# Fitting a nanobody to an ASCH domain

The starting design is a 113-residue nanobody that sits against helices and neighbouring loops of an ASCH domain-containing protein from candidate-phyla bacteria. All structures and binding changes described here are computed predictions, not observations.

Target sequence: MKTIYFTVGEPYKSLILQGKKTVEGRLCKGKFSELQVGDFLQFQDTGECLEIIALTHYPSFKAMLENEGLKHTLPGITEIDHGREVYYQFYTPEEEKTFGVLAISIRLKTT

Starting nanobody: DVQLQASGGGSVQAGGSLRLSCVASQNISDFIFIGWYRQVPGSQRERVALIIDGIILYAGSVEGRFTISRDNAKNSIYLQMNNLKPEDSAVYYCRALTGGSYWGQGTQVTVSS

Modelled complex:
């Protein structure tokens, strides 16, 4: 089991901590391509620890948003195309095609 | 629904500075993203500067010259534009995403050589 440090900005960090956002979406590349169920994600800034309870691969963010649901991935967004636009601020469609998308199902680790 | 009011456009000589302001009708701390886009006639709107996920993204063509900032107490964002070039001439729009997508009215920036 390993712990991967990462960052998530507001409002999504608070939504994760409240249990409202339960799926984190990333390109399946770098440190995220090495994740396994039972690994942990830890906020680099404040140190809260999240247990990875499932990992699901998708060919696109659209497919992830449709199958996981906007309420679990991007709470507050009601249209898939707006959800895609959030991810495309950070990633290109070419990167999406090259690496694919990883849906990381998480819950706050109890101490 | 969110209303966005942009201001601060105008005419300026190349090398000059302008500061754009955008005031939102509600608390901006909960917005998914907020920032500035620009459009020249015949082209699509392009992202200039955006506050998203706790970080700031700039278009490469403006990085180092433009600075976006936020004042949550005033529900406002600003774009400080320094060392302006004729190619920065455009209509500048503020935009927010917070459940829906909202645009301000444009403000014209004109940079003469």
């Amino acid at each position: 089991m390993k712990t991967i440090y990462f960052t998530v900005g507001e409002p999504y960090k608070s939504l994760i901590l409240q249990g409202k956002k339960t799926v984190e979406g990333r390109l399946c590349k770098g440190k995220f391509s090495e994740l396994q169920v039972g690994d942990f994600l830890q906020f680099q800034d404040t140190g809260e620890c999240l247990e990875i309870i499932a990992l699901t691969h998708y060919p696109s963010f659209k497919a992830m948003l449709e199958n996981e649901g906007l309420k679990h991935t991007l709470p507050g967004i009601t249209e898939i195309d707006h959800g895609r636009e959030v991810y495309y601020q950070f990633y290109t469609p070419e990167e999406e095609k090259t690496f694919g998308v990883l849906a990381i199902s998480i819950r706050l680790k109890t101490t | 629904d969110v209303q966005l009011q942009a201001s601060g456009g105008g005419s300026v000589q190349a090398g000059g500075s302008l500061r754009l302001s955008c005031v939102a009708s509600q608390n901006i701390s909960d917005f998914i993203f907020i920032g500035w886009y620009r459009q020249v006639p015949g082209s699509q709107r392009e992202r200039v500067a955006l506050i998203i996920d706790g970080i700031i993204l700039y278009a490469g063509s403006v990085e180092g010259r433009f600075t976006i900032s936020r004042d949550n107490a005033k529900n406002s964002i600003y774009l400080q534009m320094n060392n302006l070039k004729p190619e920065d001439s455009a209509v500048y729009y503020c935009r927010a995403l917070t459940g829906g997508s909202y645009w301000g009215q444009g403000t014209q920036v004109t940079v003469s050589s």

Residues are numbered sequentially along each chain, not by an antibody scheme. In CDR1, the binder's Ile32 rests on the target's Pro11, Tyr12 and Ile77. CDR2 covers the target's Gly9, Gln89 and Phe90, while framework Arg47 hydrogen-bonds to Gln89. CDR3 meets the target's His82 and Glu85. Each round makes one replacement in the template, meaning the best design so far.

## The CDR3 and CDR2 loops

What happens with Gly100→Asp in the binder's CDR3? It is expected to reduce affinity sharply. The glycine only grazes the target's His82, and the variant has no reliable pose, so contacts cannot explain the loss.

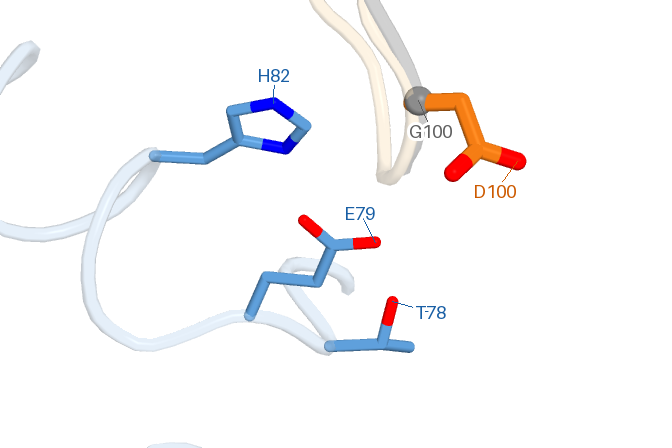
Gly100→Asp laid onto the template's pose near target Thr78, Glu79 and His82, with the old side chain gray, the new one orange and target residues blue. These views use one predicted model apiece and draw its polar contacts as dashes; the description keeps to bonds found in a majority of the models.

Does the isomer swap Ile52→Leu matter in CDR2? It too is expected to reduce affinity greatly. Isoleucine packs against the target's Gln89 and Phe90, whereas the leucine variant cannot be placed with confidence. Both are hydrophobic, so the position of the branch may be what counts.

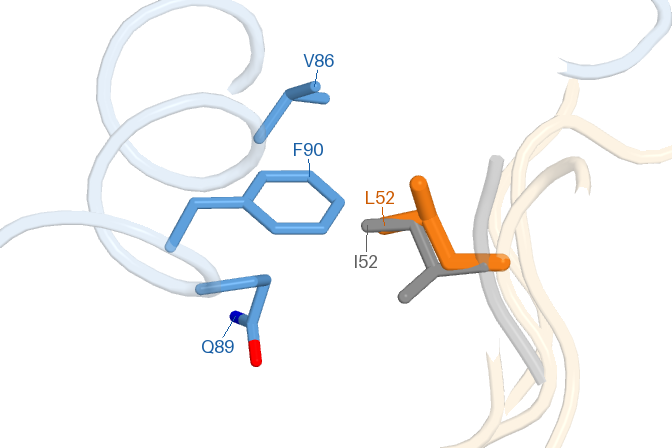
Ile52→Leu laid onto the template's pose, with target Val86, Gln89 and Phe90.

How does Gly99→Asp fare in CDR3? Affinity is expected to fall. The glycine lies lightly against the target's Gly76, Thr78 and His82, and aspartate leaves the pose uncertain. The loop may need glycine's small size or flexibility here.

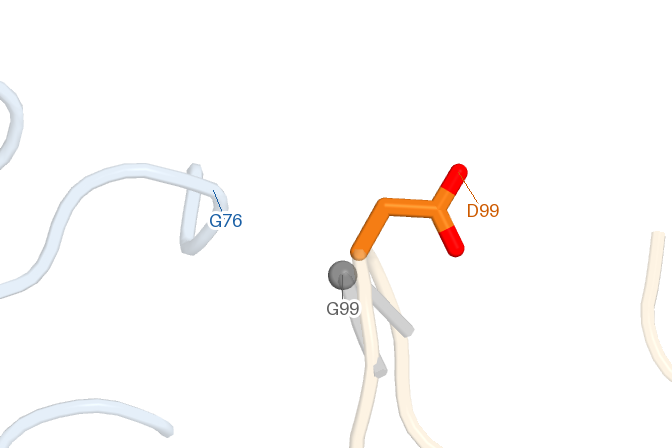
Gly99→Asp beside target Gly76.

## Around the rim of the interface

What does Phe31→Trp do in CDR1? A large reduction in affinity is expected. Phenylalanine just brushes the target's Pro11, and the variant finds no dependable pose. So faint a contact explains little, though the larger ring might disturb the loop itself.

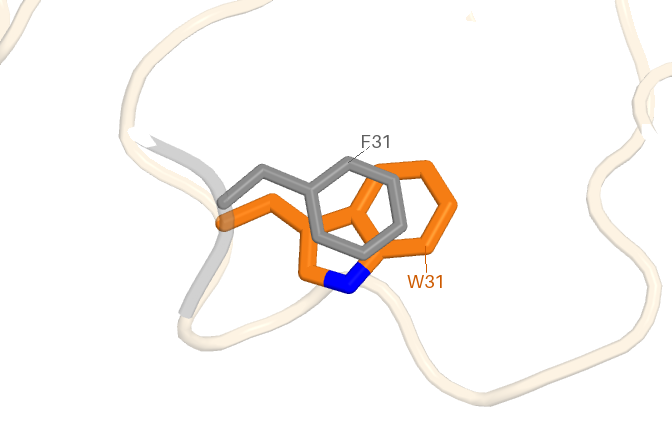
Phe31→Trp laid onto the template's pose, with no target residue close enough to draw.

And Ile55→Gln, in CDR2? This replacement is expected to enhance affinity, and it joins the template. Isoleucine packs on the target's Phe90, while glutamine hardly reaches it. No new contact accounts for the gain, but a polar side chain may suit a partly exposed position.

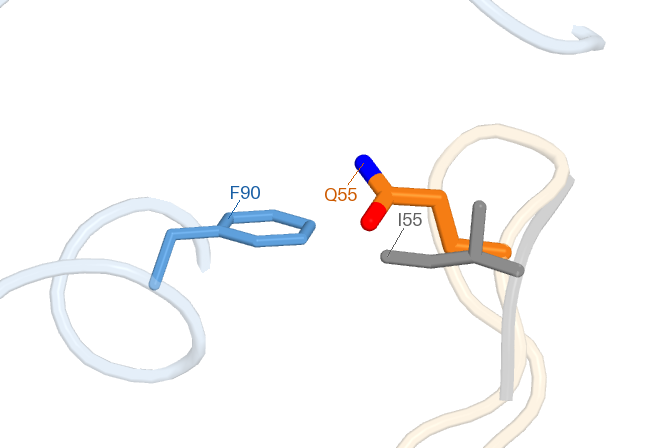
Ile55→Gln beside target Phe90.

What follows from Arg95→Tyr in CDR3? Affinity is expected to drop steeply. Arginine forms a salt bridge with the target's Glu85, which neutral tyrosine cannot reproduce, and the variant has no trustworthy pose. The charge pair probably helps anchor the binder.

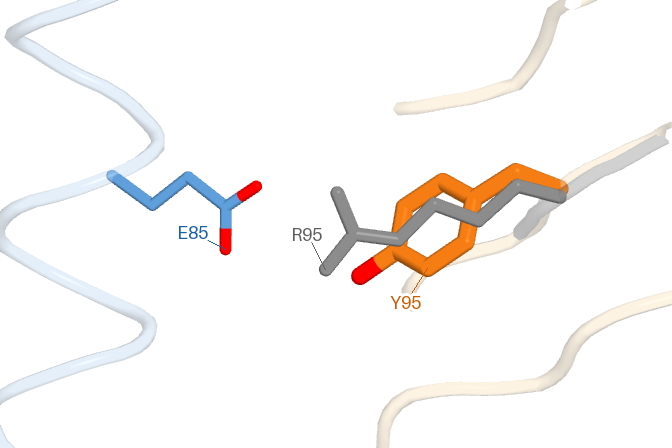
Arg95→Tyr laid onto the template's pose, with target Glu85.

What about Ser29→Leu in CDR1? Expected affinity stays about level, and the template keeps serine. Neither side chain holds a steady contact with the target. Elsewhere, the binder's Asp53 gains packing on the target's Gly9, while the binder's Gly99 loses a backbone hydrogen bond to the target's Gly76.

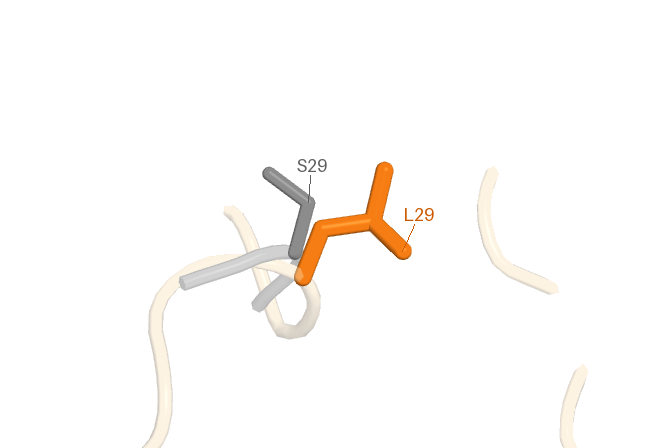
Ser29→Leu, with no target residue close enough to draw.

## CDR2 against Tyr12 and Phe90

What comes of Asp53→Leu in the binder? It is expected to enhance affinity greatly, so the template now carries both Gln55 and Leu53. Aspartate hydrogen-bonds to the backbone of the target's Gly9 and packs on Phe90. Leucine gives up that bond and packs on Gly9, Tyr12 and Phe90. Covering these aromatic residues with a nonpolar group is probably worth more than a hydrogen bond that requires partly burying a charge.

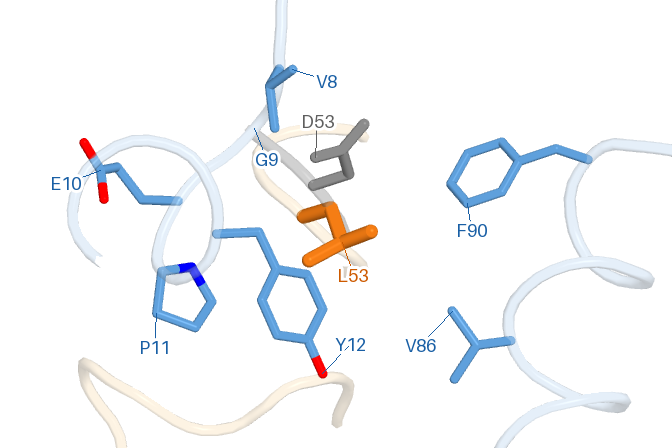
Asp53→Leu among target Gly9, Pro11, Tyr12, Val86 and Phe90.

Next door, how does Ile52→Asp turn out? The expected loss of affinity is large. Isoleucine's packing on the target's Gln89 and Phe90 gives way to an unresolved pose. A short, charged side chain is probably a poor partner for this surface, although the leucine result suggests that shape matters as well.

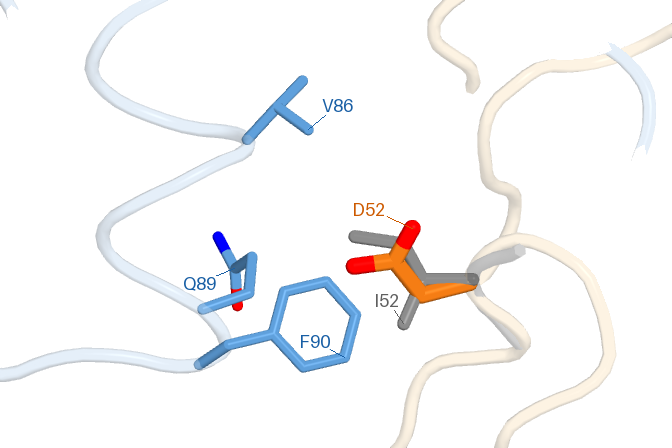
Ile52→Asp laid onto the template's pose, with target Val86, Gln89 and Phe90.

Where does Leu53→Phe lead? It is expected to reduce affinity substantially. The ring keeps leucine's contacts with the target's Gly9, Tyr12 and Phe90 and also reaches Pro11 and Val86. Touching more need not mean fitting better: the rigid ring may crowd a hollow that leucine fills comfortably.

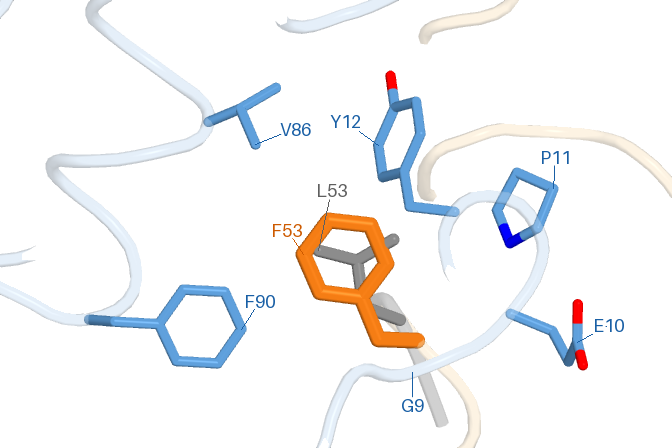
Leu53→Phe among target Gly9, Pro11, Tyr12, Val86 and Phe90.

## The CDR1 edge and CDR3 near His82

Does Asp30→Glu make a difference in CDR1? Little change in affinity is expected, and aspartate stays. Both acids merely skim the target's Pro11, so the extra length seems to find no use.

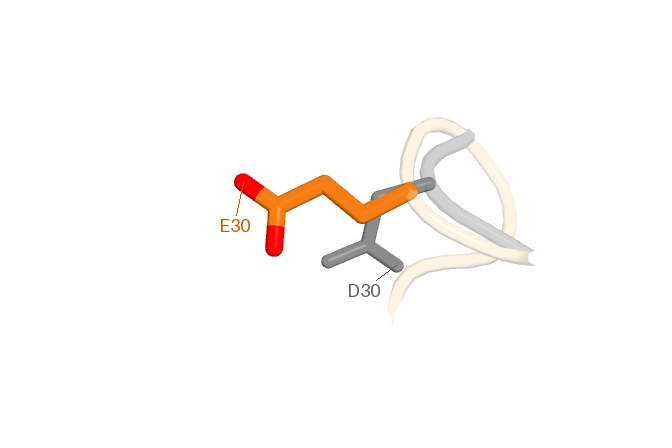
Asp30→Glu, with no target residue close enough to draw.

What does Gly100→Asp do in the present template? This time, expected affinity is about unchanged, and the replacement is not kept. Glycine now has no steady target contact, and aspartate lands near the like charge of the target's Glu79. The contacts do not explain the contrast with the earlier round, but the template with Gln55 and Leu53 may hold its pose more firmly.

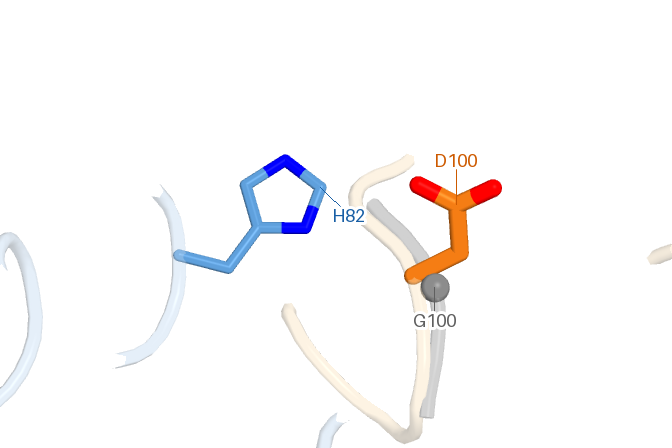
Gly100→Asp near target His82.

How about Leu97→Arg, in the same loop? Affinity is expected to fall a long way. Leucine packs on the target's His82, and with arginine no convincing pose emerges. Although the target's Glu85 is nearby, this spot appears to prefer compact, nonpolar packing to a long, charged chain.

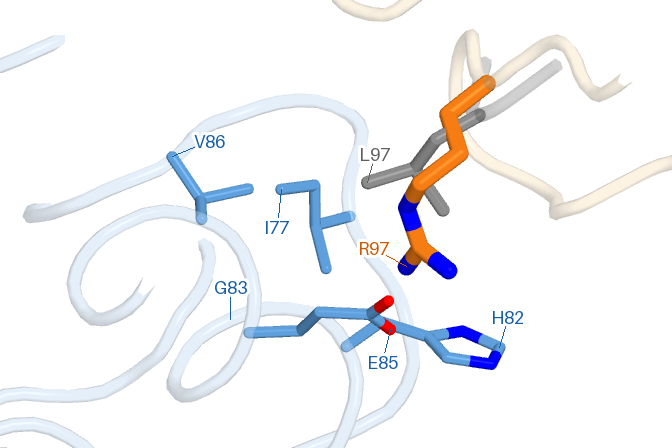
Leu97→Arg laid onto the template's pose, with target Ile77, His82, Glu85 and Val86.

## The surface around Pro11 and Phe90

How does the binder's Ile52→Leu fare with Leu53 beside it? Again, it is expected to reduce affinity sharply. There is a pose this time, in which leucine packs on the target's Phe90 but loses isoleucine's contact with Gln89. This supports the idea that isoleucine's shape lets it span the two.

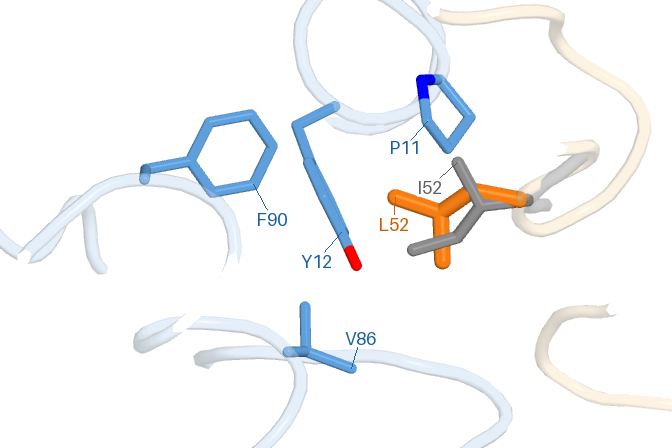
Ile52→Leu, with the template laid onto the variant's pose, near target Pro11, Tyr12, Val86 and Phe90.

What of the same swap in CDR1, Ile32→Leu? A large drop in affinity is expected. Both residues pack on the target's Pro11, Tyr12 and Ile77, so contacts alone offer no explanation. Isoleucine, which branches closer to the backbone, may fit more snugly or support the loop better.

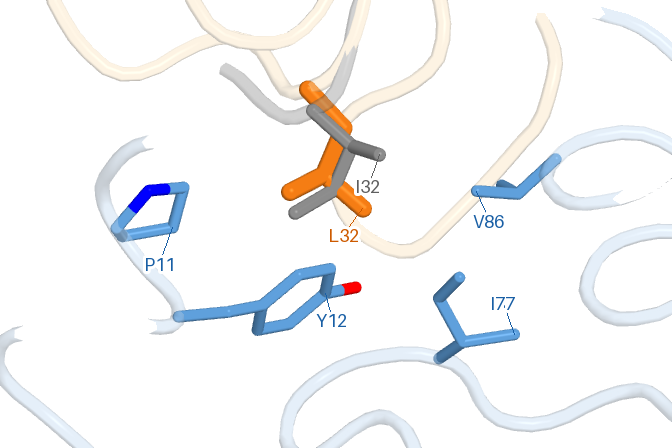
Ile32→Leu among target Pro11, Tyr12, Ile77 and Val86.

What does Gly54→Leu bring to CDR2? It is expected to reduce affinity greatly. Glycine is in only faint contact with the target's Glu10, whereas leucine packs against it. A nonpolar group is a poor match for a carboxylate, and the turn may also need backbone angles that glycine adopts most easily.

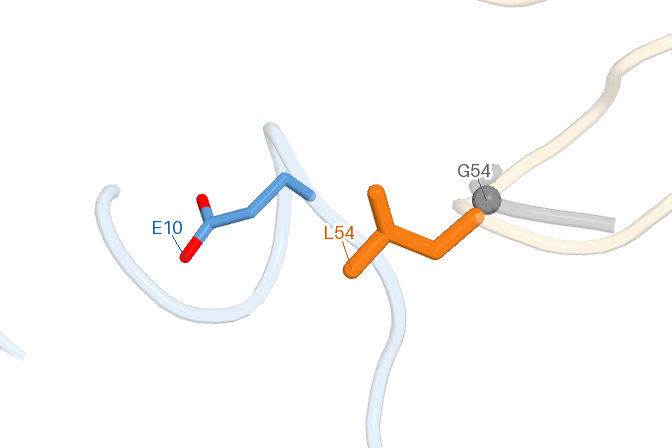
Gly54→Leu beside target Glu10.

## What this target wants

The best design overall carries Asp53→Leu + Ile55→Gln. It is expected to bind far more strongly than the starting nanobody, with moderate confidence in its predicted interface.

Final nanobody: DVQLQASGGGSVQAGGSLRLSCVASQNISDFIFIGWYRQVPGSQRERVALIILGQILYAGSVEGRFTISRDNAKNSIYLQMNNLKPEDSAVYYCRALTGGSYWGQGTQVTVSS

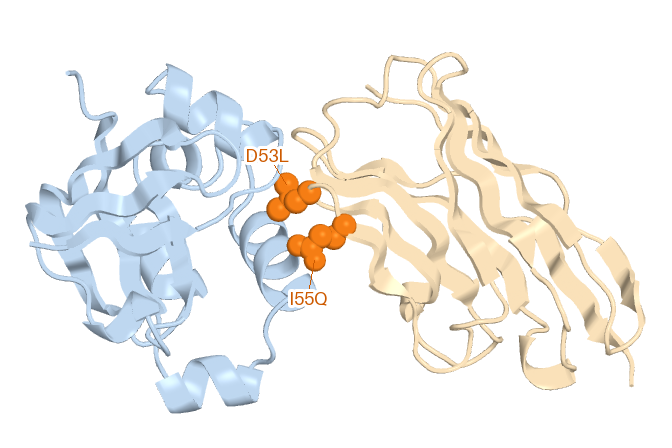
The final complex, with the target pale blue, the binder pale orange and the replaced side chains, Leu53 and Gln55, as orange spheres.

The predictions favor closely fitted aliphatic side chains at the core. The binder's Ile32 covers the target's Pro11, Tyr12 and Ile77, its Ile52 spans Gln89 and Phe90, and its Leu53 lies on Gly9, Tyr12 and Phe90. At binder position 55, on the rim, polar glutamine is preferred to isoleucine.

In CDR3, they favor a positive Arg95 opposite the target's Glu85, a nonpolar Leu97 on His82, and Gly99, whose backbone hydrogen-bonds to the target's Thr78 in the final design. The binder's Arg47, Leu50 and Leu57 also meet the target's Gln89, and its Ser101 meets His82, but these positions are untested.

The predictions argue against leucine at binder positions 32 and 52, charge at 52, 53, 97 and 99, and added bulk at 31, 54 or in place of Leu53. Positions 29 and 30 tolerate the replacements tried, while aspartate at 100 is neutral at best. Overall, side-chain shape appears to matter more to this target than the amount of contact.